Scientist: The target is a RidA family protein from Alteromonas, with this sequence: MYNPWEAEIGYSQVVIAGNNVYLSGIASDKATLEEQVSEIYTLIQNTLKDNNLGMESIVKQVIYTTDIEAFKKLGKVRKEKFKEGQYPSSTLVEVQRLYSPNHLVEIEVIAFKE

The starting antibody Fv, numbered sequentially along each chain, is: VH: EVQLVESGGGLVQPGRSLRLSCAASGFTFSHYSMNWVRQAPGKGLEWVSGISGDGSSTSYADSVQGRFTISRDNGKNSLYLQMNSLRAEDTALYFCAKNRYFSKGFYSHDVWGQGTMVTVSS VL: QSELTQPRSVSGSPGQSVTISCTGSSSDVGKGSRVHWYQQHPGKAPKLLISGNSFRASGVPDRFSGSKSGNTASLTISGLQAEDEADYYCQSYVSSQNIHVFGTGTDVTVL

Backbone model:
């Protein structure tokens, strides 16, 4: 548990089930879409590191955004987070709104411990 | 067991420099944004500067922009504040503070040191 | 830099409730902005009470509660106790400027 509000709201930021590691969706309060994407991937990486995993352990990501066309333009920023040949399975969808009015993107991942 | 311990405060003349340090323990230092917050005697809290966990992003209050530089050494679990061109209005107790990690409590200051006193006087 | 407006002081008798307001704008208190609250006893470092508008920090009694409506956040201390006599500050993060902003501070007196 990272924060006391997980218990108050009723969710877990990280769940480990056998060799699978599930991260709840991560968002950012930064001002711009690019800043939010960068911060979210940093938080994902650090969270995996707390479990002795790297970004290469991600097998699936789901990307929720309020502006899919703006998100598509950030391809370089997204690709830099992964090694060539180690890109995760990925879903990108546009949604009407996220948890906070200021959130433009939220990303959830599933990692696998080999 | 999370601890932040500031040091480097003292009495200095206007126009001089000081470097503050903050030693961190009990948490994975590199994961967390860190801040300096000051409090002039008898006054309220004033945020001074912040730095991201990897050190790549810094920000400053207008009152210190161009004079103060925040930095960190994640290998030494240490946060720094280089204070140049000190003025009388910089006199304050300087706290080191840690931010929380995820979005619901982002940029709240969940752990504070006890502060180090900086006095700028002739 | 801007600061968030708080009453200079509030007072109450033991067992009563007091409420401290924290007023700003849509960019620092309103909309999706998050407000945090701190308690500071004389000669001590501040202590986080509430983060994210309403989430109590570990070990904070449930007589402390936070809320937000429009451009005003509120901290309520119910069942006021002598140890609640302290200074209280709100704080937010202003994403457009990448800065943190504290409120002016409120001195709570227990009568």
């Amino acid at each position: 548990m990272y924060n006391p509000w997980e218990a108050e709201i009723g969710y877990s930021q990280v769940v480990i089930a056998g060799n699978n590691v599930y991260l709840s969706g991560i968002a950012s309060d930064k001002a711009t879409l690019e800043e939010q994407v960068s911060e979210i991937y940093t938080l994902i990486q650090n969270t995996l590191k707390d479990n002795n995993l790297g970004m290469e352990s991600i097998v699936k990501q789901v990307i929720y955004t309020t502006d899919i066309e703006a998100f598509k333009k950030l391809g370089k920023v997204r690709k830099e987070k992964f090694k060539e040949g180690q890109y995760p399975s990925s879903t990108l969808v546009e949604v009407q709104r996220l948890y906070s009015p200021n959130h433009l993107v939220e990303i959830e991942v599933i990692a696998f411990k080999e | 067991e999370v601890q932040l311990v500031e040091s480097g405060g003292g009495l200095v003349q206007p126009g001089r420099s000081l470097r503050l340090s903050c030693a961190a323990s009990g948490f994975t230092f590199s994961h967390y944004s860190m801040n300096w917050v000051r409090q002039a005697p008898g006054k309220g809290l004033e945020w001074v500067s912040g730095i991201s966990g990897d050190g790549s992003s810094t920000s400053y209050a207008d009152s210190v922009q161009g004079r103060f530089t925040i930095s960190r050494d994640n290998g030494k679990n240490s946060l720094y504040l280089q204070m140049n061109s000190l003025r009388a209005e910089d006199t304050a107790l300087y706290f080191c503070a840690k931010n929380r990690y995820f979005s619901k409590g982002f940029y709240s200051h969940d752990v504070w040191g006890q502060g180090t006193m900086v006095t700028v006087s002739s | 830099q801007s600061e968030l407006t708080q009453p200079r002081s509030v007072s109450g008798s033991p067992g009563q409730s007091v409420t401290i307001s924290c007023t700003g704008s849509s960019s620092d208190v309103g909309k999706g902005s998050r407000v945090h609250w701190y308690q500071q006893h004389p000669g001590k470092a501040p202590k986080l009470l509430i983060s994210g508008n309403s989430f109590r920090a570990s070990g904070v009694p449930d007589r402390f509660s936070g809320s937000k409506s429009g451009n005003t956040a509120s901290l309520t201390i119910s069942g006021l106790q002598a140890e609640d006599e302290a200074d209280y500050y709100c704080q937010s993060y202003v994403s457009s400027q990448n800065i943190h902003v504290f409120g002016t501070g409120t001195d709570v007196t227990v009568l």

Colleague: All the structures and binding outcomes here are computed predictions, not assay measurements.

Scientist: What does F55K, in CDR-L2 of VL, do?

Colleague: Predicted binding is much weaker. VL Phe55 rests against Trp5, Glu8 and Ile9 on a target helix, and with lysine there is no reliable bound pose. Although lysine could pair with a glutamate, this largely hydrophobic patch probably needs the ring. The starting design remains the template for the next substitution.

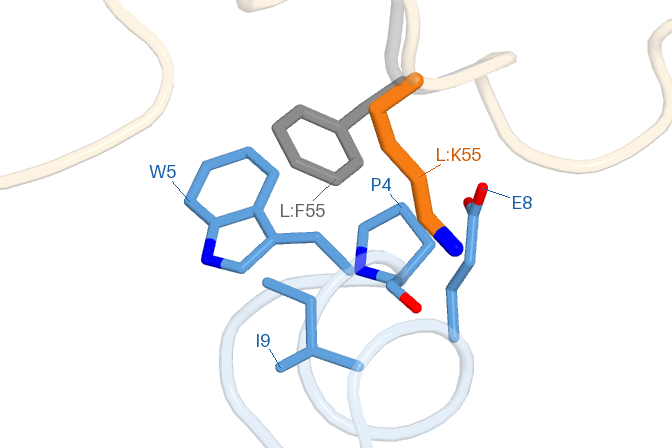
VL F55K is overlaid on the template's pose near target Trp5, Glu8 and Ile9, with the old side chain gray, the new one orange and target residues blue. The close-ups each come from a single predicted structure, whose polar contacts are dashed; the text follows the consensus of the predictions, so the two can differ.

Scientist: And VL R34N, in CDR-L1?

Colleague: Expected affinity is about the same, so the template keeps arginine. A salt bridge to target Asp29 becomes a hydrogen bond, suggesting that a neutral polar partner can serve. Elsewhere, VH Lys104 gains packing against target Tyr11, while VH Tyr101 loses its hydrogen bond to the backbone of target Leu43.

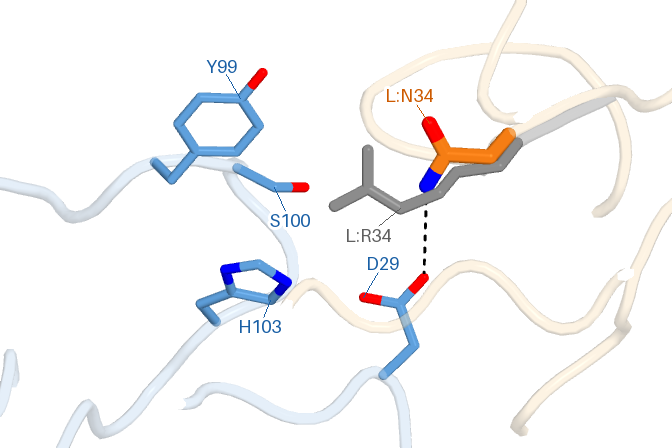
VL R34N is shown with target Asp29, Tyr99, Ser100 and His103.

Scientist: How does VL S58L, in CDR-L2, fare?

Colleague: It is expected to enhance affinity, and this variant becomes the template. The contacts do not explain why. Leucine, like serine, only grazes target Pro4, and VH Tyr101 loses both its packing against target Tyr2 and its hydrogen bond to the backbone of target Leu43.

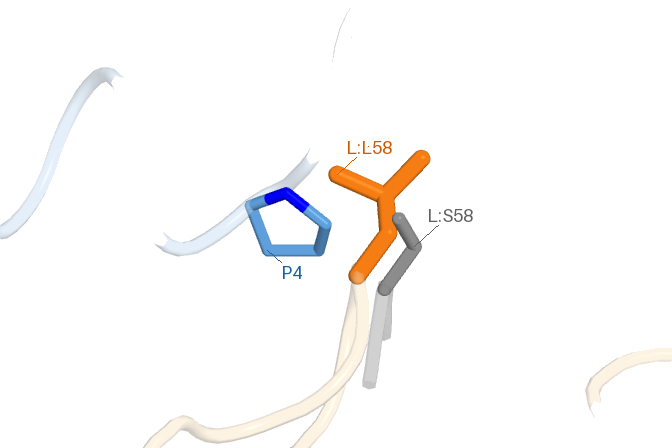
VL S58L appears beside target Pro4.

Scientist: What about G105N, in CDR-H3 of VH?

Colleague: That makes predicted binding far weaker, so glycine stays. VH Gly105 lightly brushes target Ala27 and Asp29, whereas the asparagine variant cannot be placed with confidence. There may be no room for a side chain, or the loop may need a backbone shape that glycine adopts most easily.

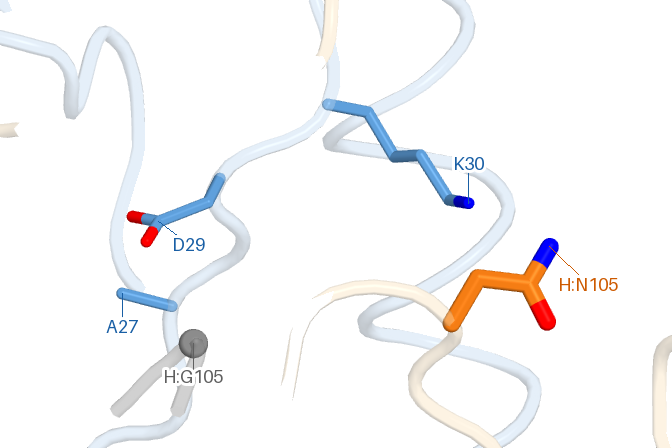
VH G105N is overlaid on the template's pose near target Ala27, Asp29 and Lys30.

Scientist: What happens with VL K31I, in CDR-L1?

Colleague: Predicted binding is weaker, and the template is unchanged. The lysine has no lasting contact with the target. Isoleucine packs against target Pro101, and VL Arg34 gains a hydrogen bond to target Ser100, so the contacts leave the decline unexplained. Perhaps a charged side chain is better suited to a partly exposed position.

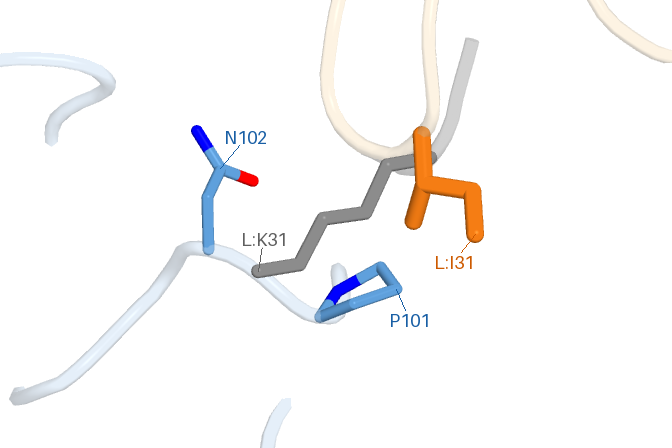
VL K31I is drawn with target Pro101 and Asn102.

Scientist: And VH H31Y, in CDR-H1?

Colleague: It is expected to reduce affinity sharply, so histidine is retained. VH His31 lies against target Asn46 and hydrogen bonds to target Asp50, both on a helix. With tyrosine, no dependable pose emerges. Its longer side chain probably cannot put a donor where the compact histidine ring does.

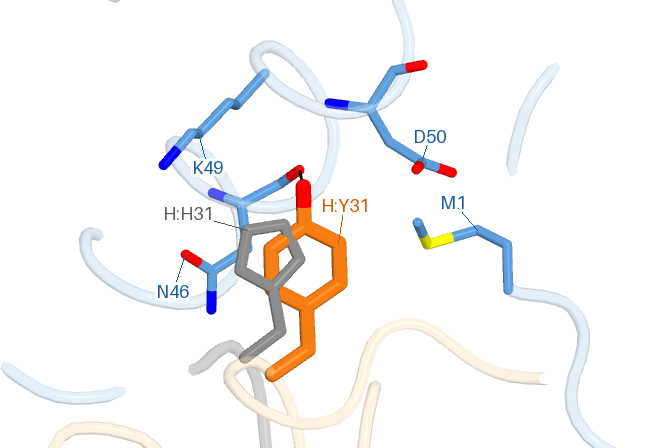
VH H31Y is shown with target Asn46, Lys49 and Asp50.

Scientist: In the same loop, what does VH S33D do?

Colleague: Predicted binding is stronger, and the substitution joins VL S58L in the template. Serine makes no consistent target contact, while aspartate sits near target Glu39, where like charges should repel. That does not account for the gain. VH Tyr101 does recover its packing against target Tyr2, so the benefit may be indirect.

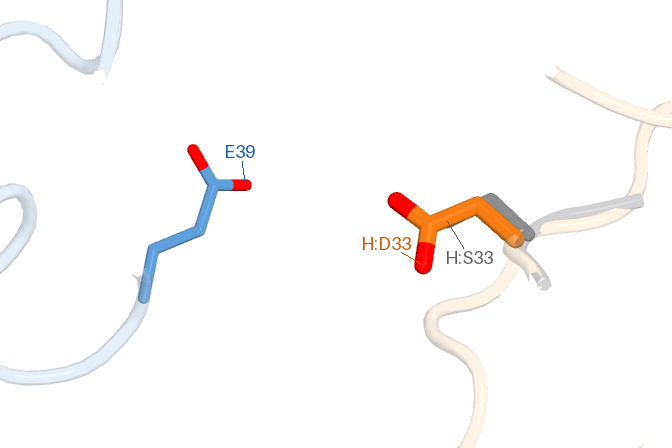
VH S33D appears beside target Glu39.

Scientist: How about VH Y101S, in CDR-H3?

Colleague: The prediction is weaker binding, so tyrosine stays. VH Tyr101 packs against target Tyr2, Gln13 and Leu43, hydrogen bonds to target Thr47, and uses its backbone to bond with target Asn3. Serine holds none of these steadily. It keeps a hydroxyl but presumably lacks the reach and surface to span this site.

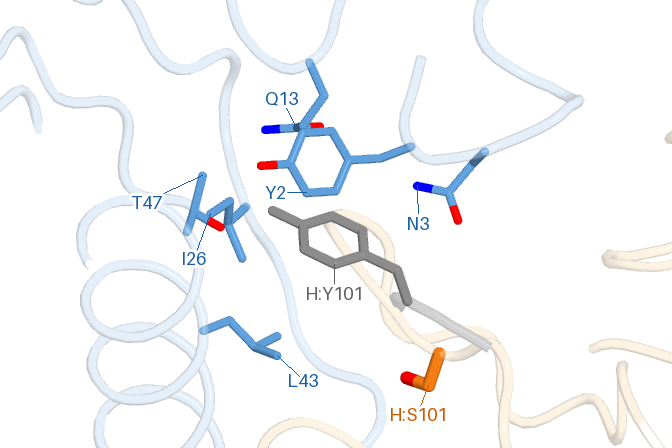
VH Y101S is drawn among target Tyr2, Asn3, Gln13, Leu43 and Thr47.

Scientist: What comes of VL N98Q, in CDR-L3?

Colleague: Expected affinity falls steeply, and the template keeps asparagine. VL Asn98 hydrogen bonds to target Lys30, whereas glutamine bonds to target Glu35 instead. Both carry an amide, but an extra methylene moves it outward. The result suggests that the position and partner of this bond matter.

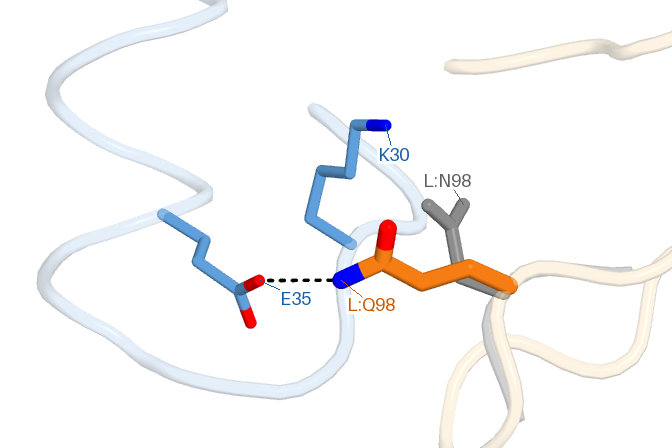
VL N98Q is shown with target Lys30 and Glu35.

Scientist: And VL S95T, also in CDR-L3?

Colleague: Predicted binding is much weaker, so serine remains. Both residues pack against target Ala31, and threonine adds a hydrogen bond to the backbone of target Asp29. Those contacts offer no reason for the loss, though threonine's branched side chain might strain the fit between the loops.

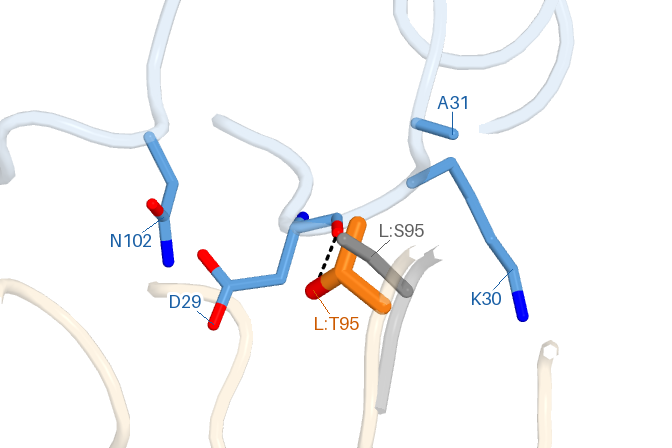
VL S95T appears with target Asp29, Lys30 and Ala31.

Scientist: What is the effect of VH F102N, in CDR-H3?

Colleague: This substitution is expected to enhance affinity and is carried into the template. Phenylalanine presses against target Glu39 and Leu43, while asparagine only skims those two and target Ala27. VH Lys104 also gains packing against target Tyr11. A smaller polar residue may sit more comfortably beside the glutamate, or let the loop settle better.

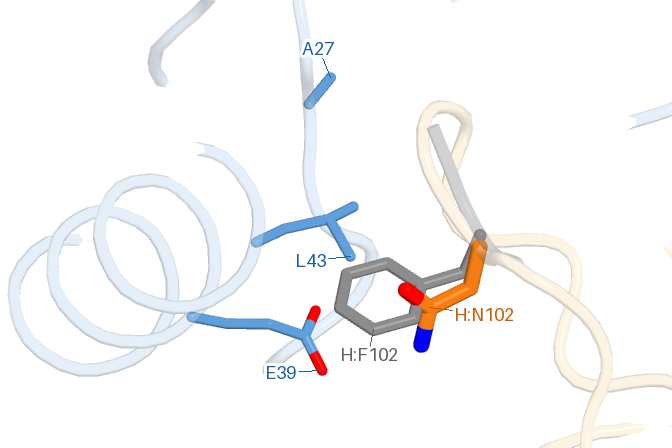
VH F102N is drawn with target Ala27, Glu39 and Leu43.

Scientist: On that template, what does VH Y101Q do?

Colleague: It weakens predicted binding and is not kept. Glutamine makes only glancing contact with target Leu43, giving up tyrosine's packing and hydrogen bonds. Nearby, VH Asn102 now meets target Trp5, VH Ser103 packs against target Gln13, and VH Gly105 replaces VH Tyr107 in bonding to the backbone of target Asp29. These shifts apparently cannot make up for the ring.

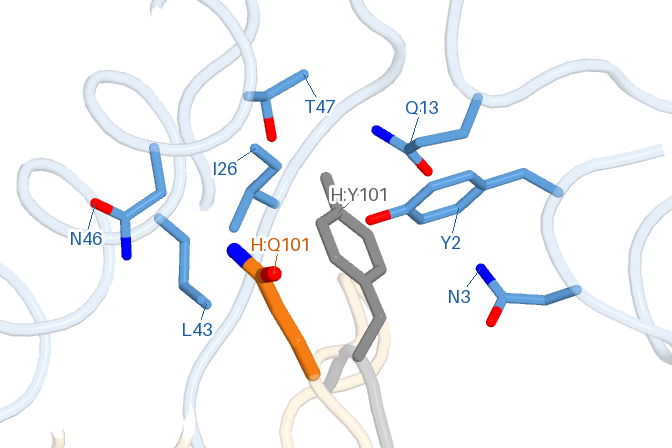
VH Y101Q is shown among target Tyr2, Asn3, Gln13, Leu43 and Thr47.

Scientist: And VH Y101V?

Colleague: Valine is also expected to reduce affinity, so the template stands. Of tyrosine's contacts, only the backbone hydrogen bond to target Asn3 survives, and the neighboring contacts shift as they do with glutamine. Small, polar and hydrophobic replacements all fall short, which suggests that the site favors a large ring with a polar tip.

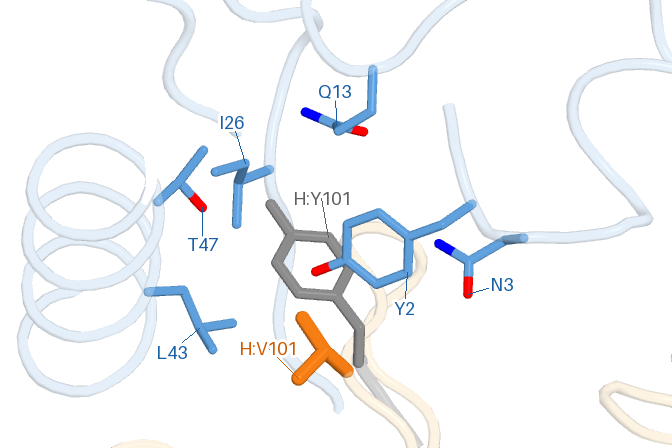
VH Y101V appears among target Tyr2, Asn3, Gln13, Leu43 and Thr47.

Scientist: Further along CDR-H3, how does VH S103F fare?

Colleague: Predicted binding is essentially unchanged, and serine stays. Both residues pack against target Ile26 and share a backbone hydrogen bond with target Ala27. Phenylalanine trades serine's hydrogen bond to target Gln13 for packing against target Tyr2, Gln13 and Leu43.

VH Tyr101 meanwhile loses contact with target Gln13 and switches its hydrogen bond from target Thr47 to Asp50. VH Lys104 leaves target Tyr11, gaining a hydrogen bond to the backbone of target Gly25 and a salt bridge to target Glu106. The gains and losses seem to cancel.

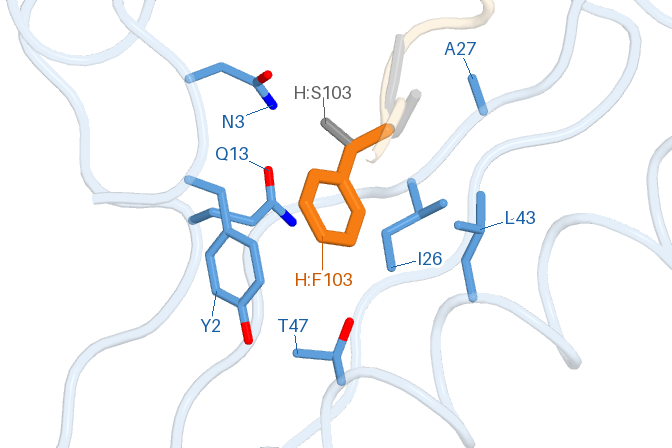
VH S103F is drawn with target Tyr2, Gln13, Ile26, Ala27 and Leu43.

Scientist: What about VH G105Y?

Colleague: A large drop in affinity is predicted, so the template keeps glycine. Where glycine sits lightly against target Ala27 and Asp29, tyrosine leaves the complex without a trustworthy pose. Asparagine does the same, which fits a limit on space or backbone shape more than a preference about polarity.

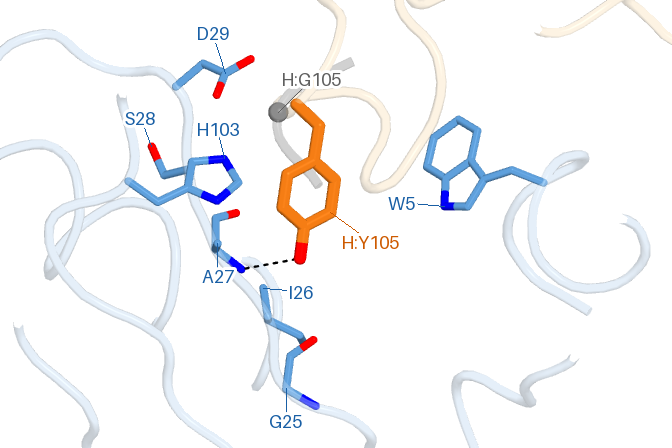
VH G105Y is shown with target Trp5, Ala27, Ser28, Asp29 and His103.

Scientist: And its neighbor, VH K104M?

Colleague: Expected affinity holds about level, and lysine is retained. Methionine preserves the packing against target Trp5 and the backbone hydrogen bond to target His103, while exchanging target Tyr11 for Tyr99. A long, flexible chain among these aromatic rings probably matters more than the positive charge.

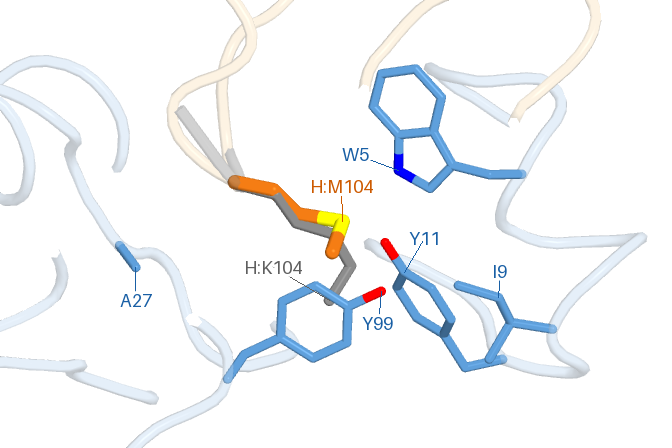
VH K104M appears with target Trp5, Tyr11 and Tyr99.

Scientist: Which variant ranks highest overall?

Colleague: The one combining VL S58L, VH S33D and VH F102N, whose predicted binding is much stronger than the starting design's and whose interface is modelled with confidence. Its sequence is: VH: EVQLVESGGGLVQPGRSLRLSCAASGFTFSHYDMNWVRQAPGKGLEWVSGISGDGSSTSYADSVQGRFTISRDNGKNSLYLQMNSLRAEDTALYFCAKNRYNSKGFYSHDVWGQGTMVTVSS VL: QSELTQPRSVSGSPGQSVTISCTGSSSDVGKGSRVHWYQQHPGKAPKLLISGNSFRALGVPDRFSGSKSGNTASLTISGLQAEDEADYYCQSYVSSQNIHVFGTGTDVTVL

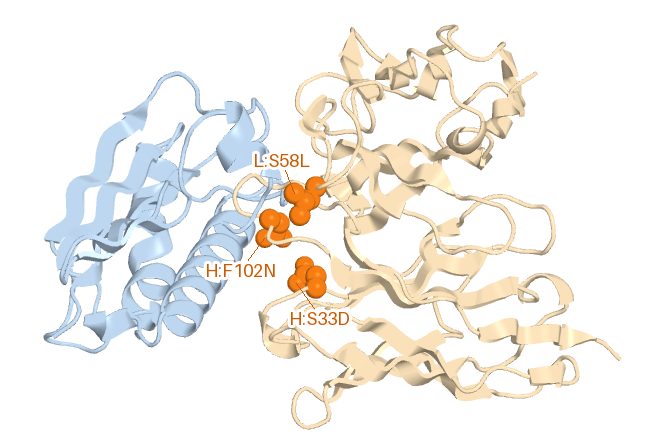
The whole final complex is shown with the target pale blue, the binder pale orange and the side chains that differ from the start as orange spheres.

Scientist: So what does this target want from a binder?

Colleague: The predictions favor aromatic rings at VL Phe55, against the helix bearing target Trp5 and Ile9, and at VH Tyr101, spanning target Tyr2, Gln13 and Leu43. They also favor well-placed hydrogen bonds from VH His31 to target Asp50 and from VL Asn98 to target Lys30. VH Arg100 and Phe106 lean on target Trp5, and VH Tyr107 bonds to target Asp29 and Glu39, though no variant tests them.

Asparagine is preferred to phenylalanine at VH 102, and VL Leu58 and VH Asp33 are favored for reasons the contacts leave unclear. There is latitude for arginine or asparagine at VL 34, serine or phenylalanine at VH 103, and lysine or methionine at VH 104.

The predictions argue against removing the rings of VL Phe55 and VH Tyr101, putting isoleucine at VL 31, or enlarging VH His31. They also argue against added bulk along the target loop from Ala27 to Ala31, where VH Gly105, VL Ser95 and VL Asn98 are best left at their present size.